Replacements in a minibinder against a Demequina CinA family protein

The target is a CinA family protein from Demequina, or possibly one domain of it.

Target sequence: MWRPEPAHVIDLARAGGLTLGSAESLTGGALSATITAVPGASDVWRGAVVAYHADVKRDLLGVPAHVLDEVGAVSPDTALAMAQGTRARLGVDIAVSTTGVAGPRAHDGREVGTVFIGVAGPGIARAQEFTFTGDRGAIVRRSVDAALTVFLSAMGGHTAEAPGIGEQL

Starting binder sequence: MEEEIVERVLERLGIDPDDVEFPYPADNVIDINGKDYIEIILIYKGPDNKKYFYIFRVDEENNLRLVSEVILD

Folding the sequences together gives this model.
Amino acid sequence: MWRPEPAHVIDLARAGGLTLGSAESLTGGALSATITAVPGASDVWRGAVVAYHADVKRDLLGVPAHVLDEVGAVSPDTALAMAQGTRARLGVDIAVSTTGVAGPRAHDGREVGTVFIGVAGPGIARAQEFTFTGDRGAIVRRSVDAALTVFLSAMGGHTAEAPGIGEQL
Amino acid sequence: MEEEIVERVLERLGIDPDDVEFPYPADNVIDINGKDYIEIILIYKGPDNKKYFYIFRVDEENNLRLVSEVILD
Repeated sequence: MWRPEPAHVIDLARAGGLTLGSAESLTGGALSATITAVPGASDVWRGAVVAYHADVKRDLLGVPAHVLDEVGAVSPDTALAMAQGTRARLGVDIAVSTTGVAGPRAHDGREVGTVFIGVAGPGIARAQEFTFTGDRGAIVRRSVDAALTVFLSAMGGHTAEAPGIGEQL
Repeated sequence: MEEEIVERVLERLGIDPDDVEFPYPADNVIDINGKDYIEIILIYKGPDNKKYFYIFRVDEENNLRLVSEVILD
């Protein structure tokens, strides 16, 4: 099984002329730290917004208050709004967000290990649900790995919105 | 099912499964503009010592499409 390497994310972004950033809740900046540990990350990585509390999501990233009130901080709508907000604030081509329950207790009506990863980019606006097992550290680490995979999908997928999604094979 | 799609991808590319790696986690069902796709992401290490990044998608009509091909040196 292949674990996504942050170097692959950087290499593909560089090849595509794309800039990247993150909006991080449960991962607390670990996604950005994982990326920036790679020499040359600054060619493509603009930064991260750690929006750990709901008011930071609202006030800094522009997550609508009614979304937070109605569906909570751990939801697909919140994850997507976080990604869209950080994309706009950082002026990046693609932004990925992480929000979820690392434990030890359930939060926002979600069980421990529930994670939503949002992505925003040219013609891209989606969120994906993950359920991870393990302790707090394992959930965060797996959230980082999943976010790297979402970046890989999004960088290939931005061409999927052109007419003729996928070249005829 | 996923194994069958992987076999279609490998046959289409004409490559050995021993030279291919897949990312983790392997949740490949995605929604793009209200349509569901099965997405396959792989890294191929070619005989030229270059890495090839591929994305394939299978639509709801079972059509396999190459979405992305990038050479990573």

All structures and binding outcomes here come from computation, and none from measurement.

The first mutant changes the binder's alanine 26 to leucine, isoleucine 55 to leucine and leucine 64 to methionine. It ranks far better than the start and becomes the current lead. Leu26, in a loop, grazes target Phe130, where alanine had no stable contact. Strand residue 55 rests on target Gly156 as before, and Met64 newly reaches target Leu169. Binder Arg12 and Tyr24 lose hydrogen bonds. Added nonpolar contact may outweigh those losses, but the replacements share the credit.

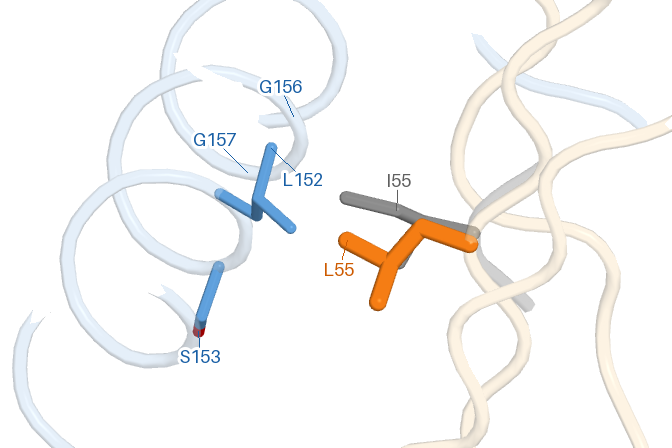
Isoleucine 55 to leucine, with the old side chain gray, the new one orange, and target Leu152, Ser153, Gly156 and Gly157 blue. Only one of the repeated predictions is pictured each time, with dashes for its possible hydrogen bonds; the description keeps to bonds found in a majority of the models.

Next, phenylalanine 22 goes to leucine in the binder's first strand. Computed binding goes up, and this mutant takes the lead. Both side chains only brush target Trp2, while binder Arg12 and Met64 stop packing against target Leu169. The contacts do not explain the gain.

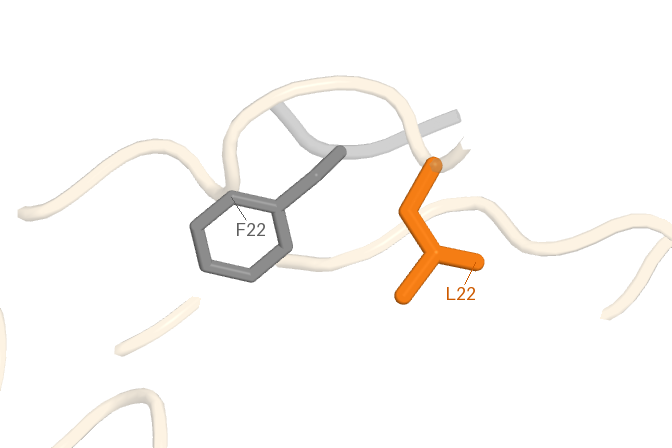
Phenylalanine 22 to leucine, with the old binder overlaid on the new pose and no target residue near enough to draw.

Changing tyrosine 24 to glutamine and leucine 55 to valine makes binding far less likely, by the model, and the lead stands. The mutant cannot be placed reliably on the target. Binder Tyr24 lay against target Trp2, and Leu55 covered target Gly156. Glutamine lacks the aromatic face and valine has less reach, so either could be responsible.

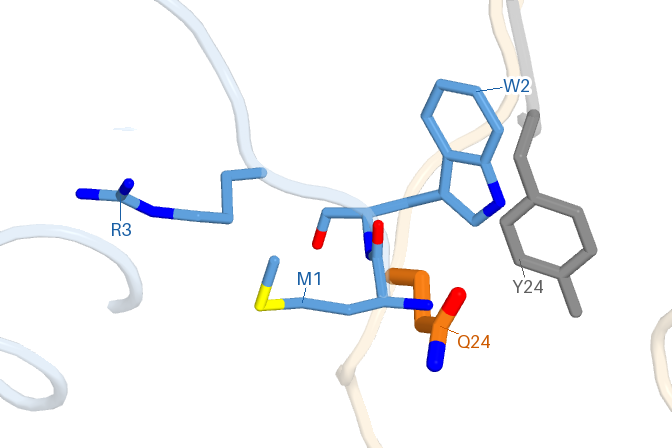
Tyrosine 24 to glutamine, overlaid on the earlier design's pose, beside target Met1, Trp2 and Arg3.

With valine 29 to phenylalanine, isoleucine 38 to valine and phenylalanine 53 to tyrosine, computed binding is about level, and the lead is kept. Binder loop residue 29 still skims target Gln128, and strand residue 38 still has no lasting contact. Tyr53 preserves the ring's packing on target Leu12, Leu152 and Gly156 and adds a hydrogen bond to the Leu152 backbone. That bond may only repay the cost of taking a hydroxyl out of water.

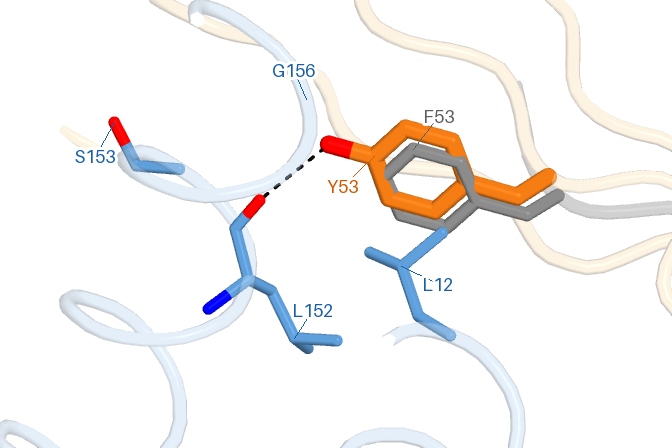
Phenylalanine 53 to tyrosine among target Leu12, Leu152, Ser153 and Gly156.

Proline 23 to isoleucine with asparagine 28 to proline ranks worse and is set aside. Ile23, in the binder's first strand, packs against target Trp2, which proline hardly reached. In the following loop, Pro28 gives up the hydrogen bond that asparagine made to target Gln128, and the pose shifts. Proline has no polar side chain and restricts the backbone, either of which might cost more than the packing returns.

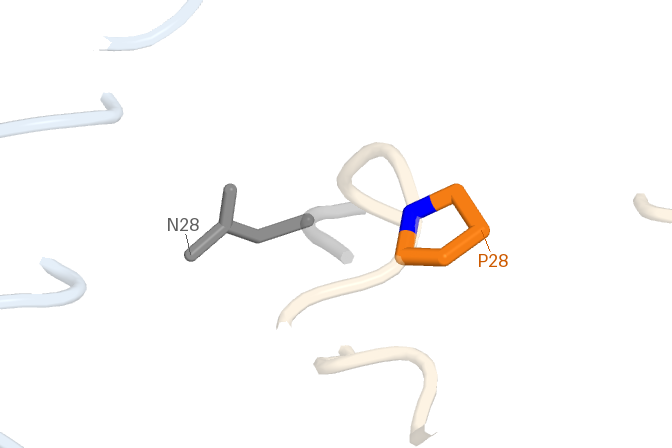
Asparagine 28 to proline, with the old binder superposed on the new pose and no target residue within drawing range.

Proline 23 to isoleucine is then paired with lysine 51 to arginine. The calculation favors this mutant, which becomes the current lead. Ile23 again meets target Trp2, and Arg51, on the binder's fourth strand, retains lysine's salt bridge to target Asp11. Binder Arg12 and Phe56 gain packing on target Leu169, and binder Arg57 no longer sits near the like-charged target Arg126. The comparison suggests that Pro28 hurt the previous mutant, though Arg51 may also help here.

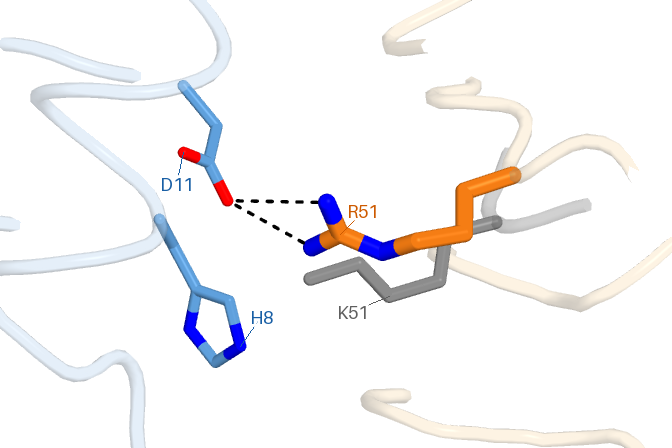
Lysine 51 to arginine near target His8 and Asp11.

Isoleucine 41 to leucine with arginine 51 to glutamine ranks far worse, so neither is carried forward. No dependable pose emerges. Binder Ile41 packed from its strand onto target Leu152, and Arg51 paired with target Asp11. Neutral glutamine cannot form that salt bridge, a plausible cause, although the different branching of leucine could also matter.

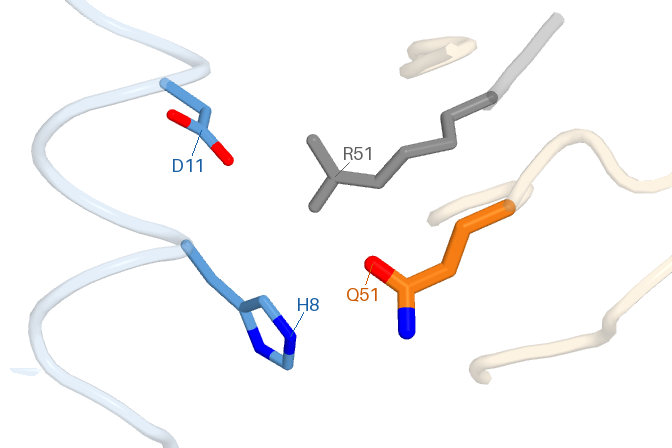
Arginine 51 to glutamine beside target His8 and Asp11.

A single replacement, leucine 26 to phenylalanine, sends computed binding down and leaves the lead unchanged. In the current lead, binder Leu26 rests against Thr149 on a target helix. Phenylalanine holds no stable contact, and new packing by binder Pro25 and Ile30 does not compensate. The rigid ring probably fits this spot less well than leucine.

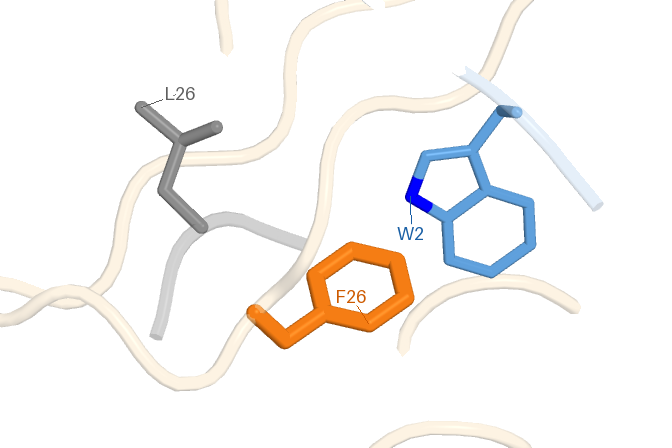
Leucine 26 to phenylalanine, with the old binder overlaid on the new pose and target Trp2 drawn.

The next mutant combines leucine 26 to methionine, isoleucine 30 to alanine and phenylalanine 53 to threonine. It is strongly disfavored by the calculation and is dropped. Its placement is uncertain. In the lead, these binder residues pack on target Thr149, on Arg126, and on Leu12 and Gly156, respectively. Alanine and threonine remove much nonpolar surface, which may explain the fall, but the effects cannot be separated.

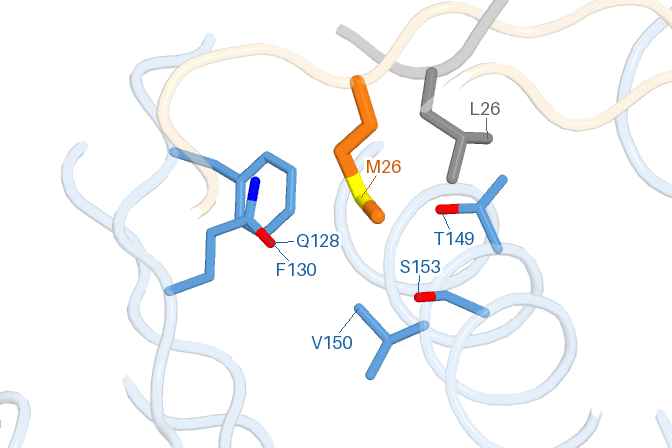
Leucine 26 to methionine amid target Gln128, Phe130, Thr149, Val150 and Ser153.

Arginine 12 to tyrosine, isoleucine 30 to tryptophan and serine 68 to leucine together rank far worse, and the lead holds. The model finds no convincing arrangement. Arg12, on the binder's helix, hydrogen bonded to the backbone of target Leu169, and Ile30 lay on target Arg126. Binder Ser68 hydrogen bonded to target Thr159 and the Gly156 backbone. Leucine can make neither of serine's bonds, and both it and tryptophan may crowd the interface.

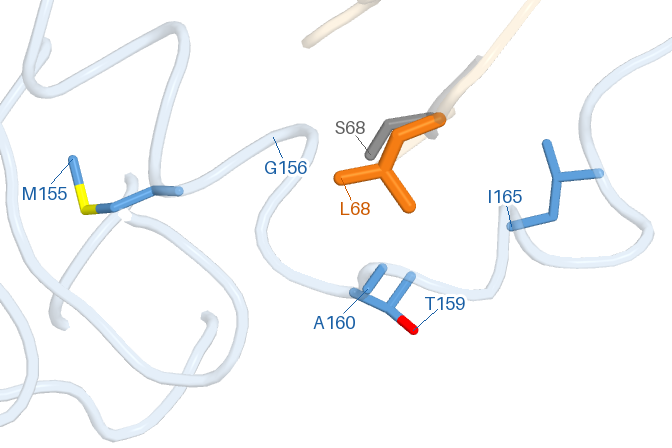
Serine 68 to leucine near target Met155, Gly156, Thr159, Ala160 and Ile165.

With arginine 12 to lysine, isoleucine 43 to leucine and arginine 51 to alanine, computed binding drops sharply, and the mutant is discarded. Binder Leu43 still packs on target His8, but Lys12 loses hold of target Leu169 and Ala51 cannot pair with target Asp11. Binder Glu21 also loses its hydrogen bond to His8, and Leu22 leaves target Arg3 and Pro4. The two arginines look like useful anchors, and at position 12 positive charge alone seems not to preserve the contact.

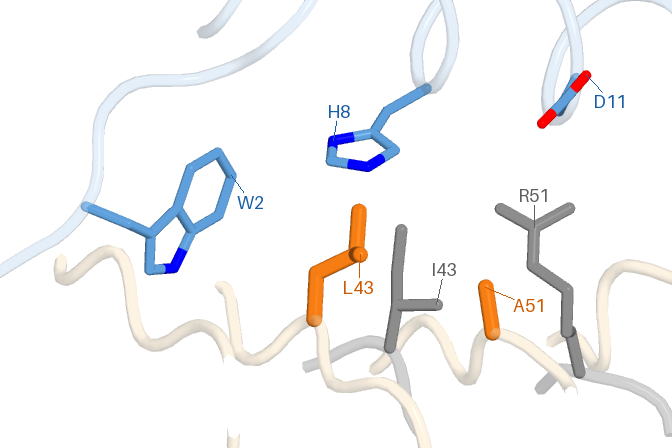
Isoleucine 43 to leucine and arginine 51 to alanine, with target Trp2, His8 and Asp11.

Leucine 26 to arginine, on its own, is less likely to bind, by the model, so leucine stays. The arginine trades packing on target Thr149 for a glancing touch on Phe130. Binder Arg57 again approaches target Arg126, and binder Glu21 loses its bond to target His8. A long, charged side chain appears poorly suited to this uncharged patch.

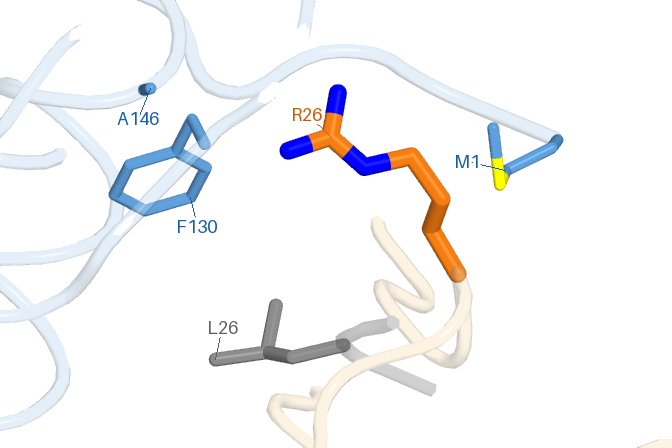
Leucine 26 to arginine, with the old binder superposed on the new pose, near target Met1, Phe130 and Ala146.

Isoleucine 23 to valine, leucine 26 to tyrosine and leucine 72 to methionine are disfavored as a set and are not kept. Binder Val23 maintains contact with target Trp2, and Met72, near the binder's end, with target Asp11 and Leu12. Tyr26 packs on target Thr149 and Ser153 and hydrogen bonds to the Thr149 backbone. However, binder Tyr24, Asn28 and Met64 lose packing on target Arg3, Phe130 and Leu169, respectively. Accommodating the ring may cost contacts elsewhere.

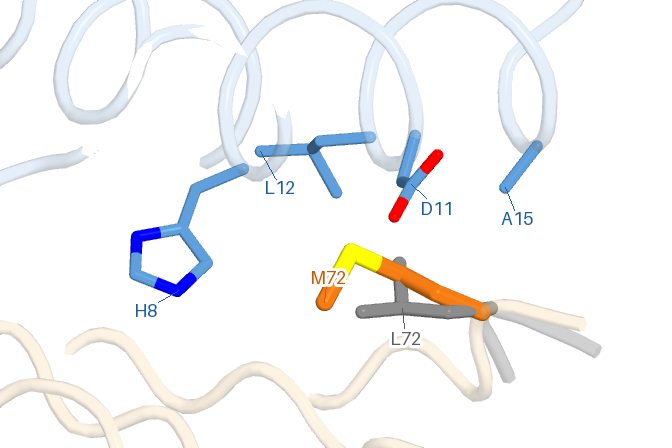
Leucine 72 to methionine beside target His8, Asp11, Leu12 and Ala15.

Changing isoleucine 43 to serine and leucine 55 to alanine makes binding much less likely, by the model, and the lead remains. The mutant has no well-defined position on the target. These binder strand residues covered target His8 and Gly156. Glycine leaves room that a neighboring side chain can fill, and alanine is probably too short, while serine also strips away nonpolar bulk.

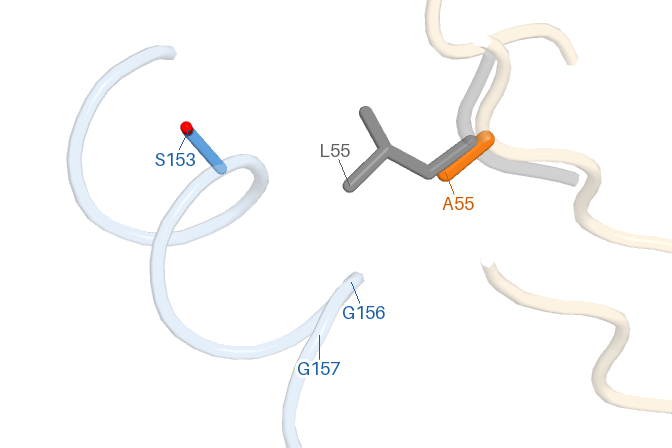
Leucine 55 to alanine opposite target Ser153, Gly156 and Gly157.

Proline 17 to glutamate, isoleucine 41 to valine and phenylalanine 56 to isoleucine rank better together, giving a new lead. Binder loop residue 17 has no persistent target contact in either form. Val41 keeps the packing on target Leu152 and Ile56 that on target Leu169, while binder Ile23 loses its packing on target Trp2. Smaller β-branched residues generally suit strands, but the contacts offer no clear reason for the improvement.

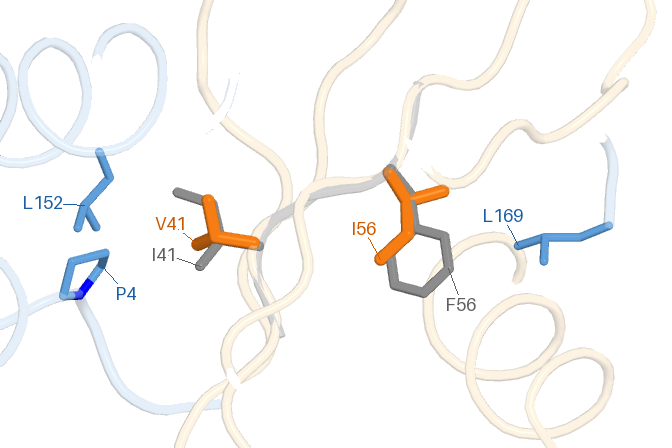
Isoleucine 41 to valine and phenylalanine 56 to isoleucine, with target Pro4, Leu152 and Leu169.

Valine 29 to phenylalanine and phenylalanine 53 to tyrosine return, now with arginine 65 to threonine. Computed binding goes down, and the lead is retained. Binder Phe29 finds no stable partner, and Tyr53 again bonds to the backbone of target Leu152. Thr65 packs on target Gly166, whereas arginine skimmed the tail from Gly166 to Leu169. Contacts with target Trp2 grow, but binder Tyr24 and Asn28 come off target Arg3 and Phe130. Thr65 may be the liability, though the lead has changed since the other two were tried.

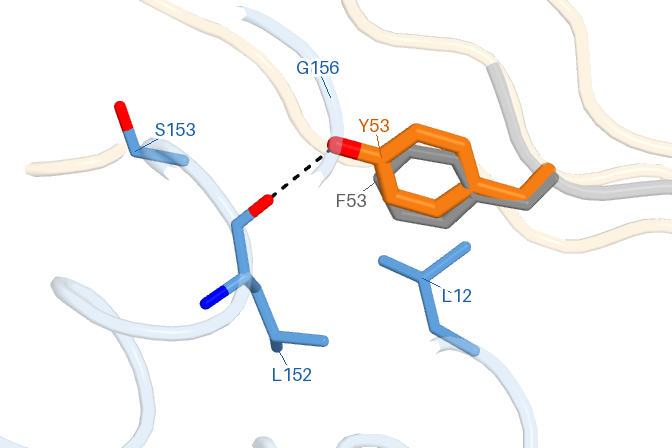
Phenylalanine 53 to tyrosine, facing target Leu12, Leu152, Ser153 and Gly156.

Isoleucine 30 to glutamate with methionine 64 to leucine ranks far worse and is not adopted. Binder Leu64 keeps both the packing and the backbone hydrogen bond with target Leu169. Glu30 forms no salt bridge with target Arg126, which isoleucine lightly touched. Despite some new contacts, those with target His8, Arg3 and Phe130 from binder Glu21, Tyr24 and Asn28 disappear. An unpaired charge on this binder strand is a possible cause, but it is not isolated.

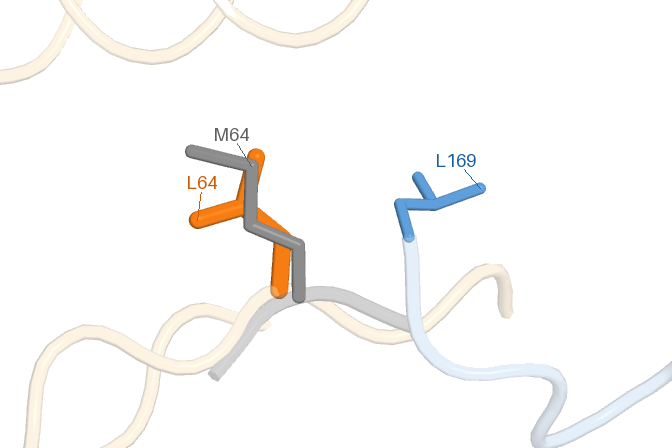
Methionine 64 to leucine next to target Leu169.

The best design overall is the lead that gained Glu17, Val41 and Ile56, and it also carries Leu22, Ile23, Leu26, Arg51, Leu55 and Met64. It ranks far better than the start, and its interface is predicted with confidence.

Final binder sequence: MEEEIVERVLERLGIDEDDVELIYPLDNVIDINGKDYIEIVLIYKGPDNKRYFYLIRVDEENNMRLVSEVILD

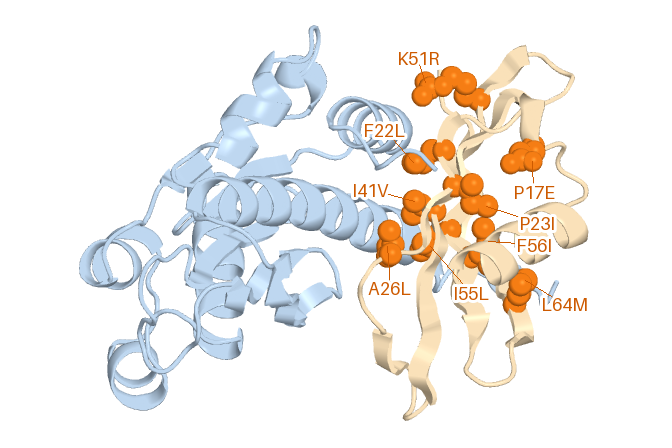
The final complex, with the target pale blue, the binder pale orange and side chains that differ from the start as orange spheres.

For this target, the predictions favor a largely nonpolar sheet laid across its helices. Binder Val41, Ile43, Phe53 and Leu55 cover target Leu152, His8, Leu12 and Gly156, with Val70 and Leu72 also on Leu12. Binder Tyr24 supplies an aromatic ring against target Arg3, Pro4 and Thr149, and leucine is the preferred residue among those tried at 26, beside Thr149. The target's tail pairs with the binder backbone at 64 and 66, while Leu169 is met by binder Arg12, Leu13, Ile56 and Met64.

Around this core, the predictions favor a positive residue at binder position 51 for target Asp11, a small hydroxyl at 68 for target Thr159, and glutamates at 21 and 39 for target His8 and Ser153. They disfavor phenylalanine or arginine at 26. On the weaker evidence of combined replacements, they also argue against shrinking 24, 43, 53 or 55, replacing Arg12 or Ile30, removing the charge at 51, or placing proline at 28.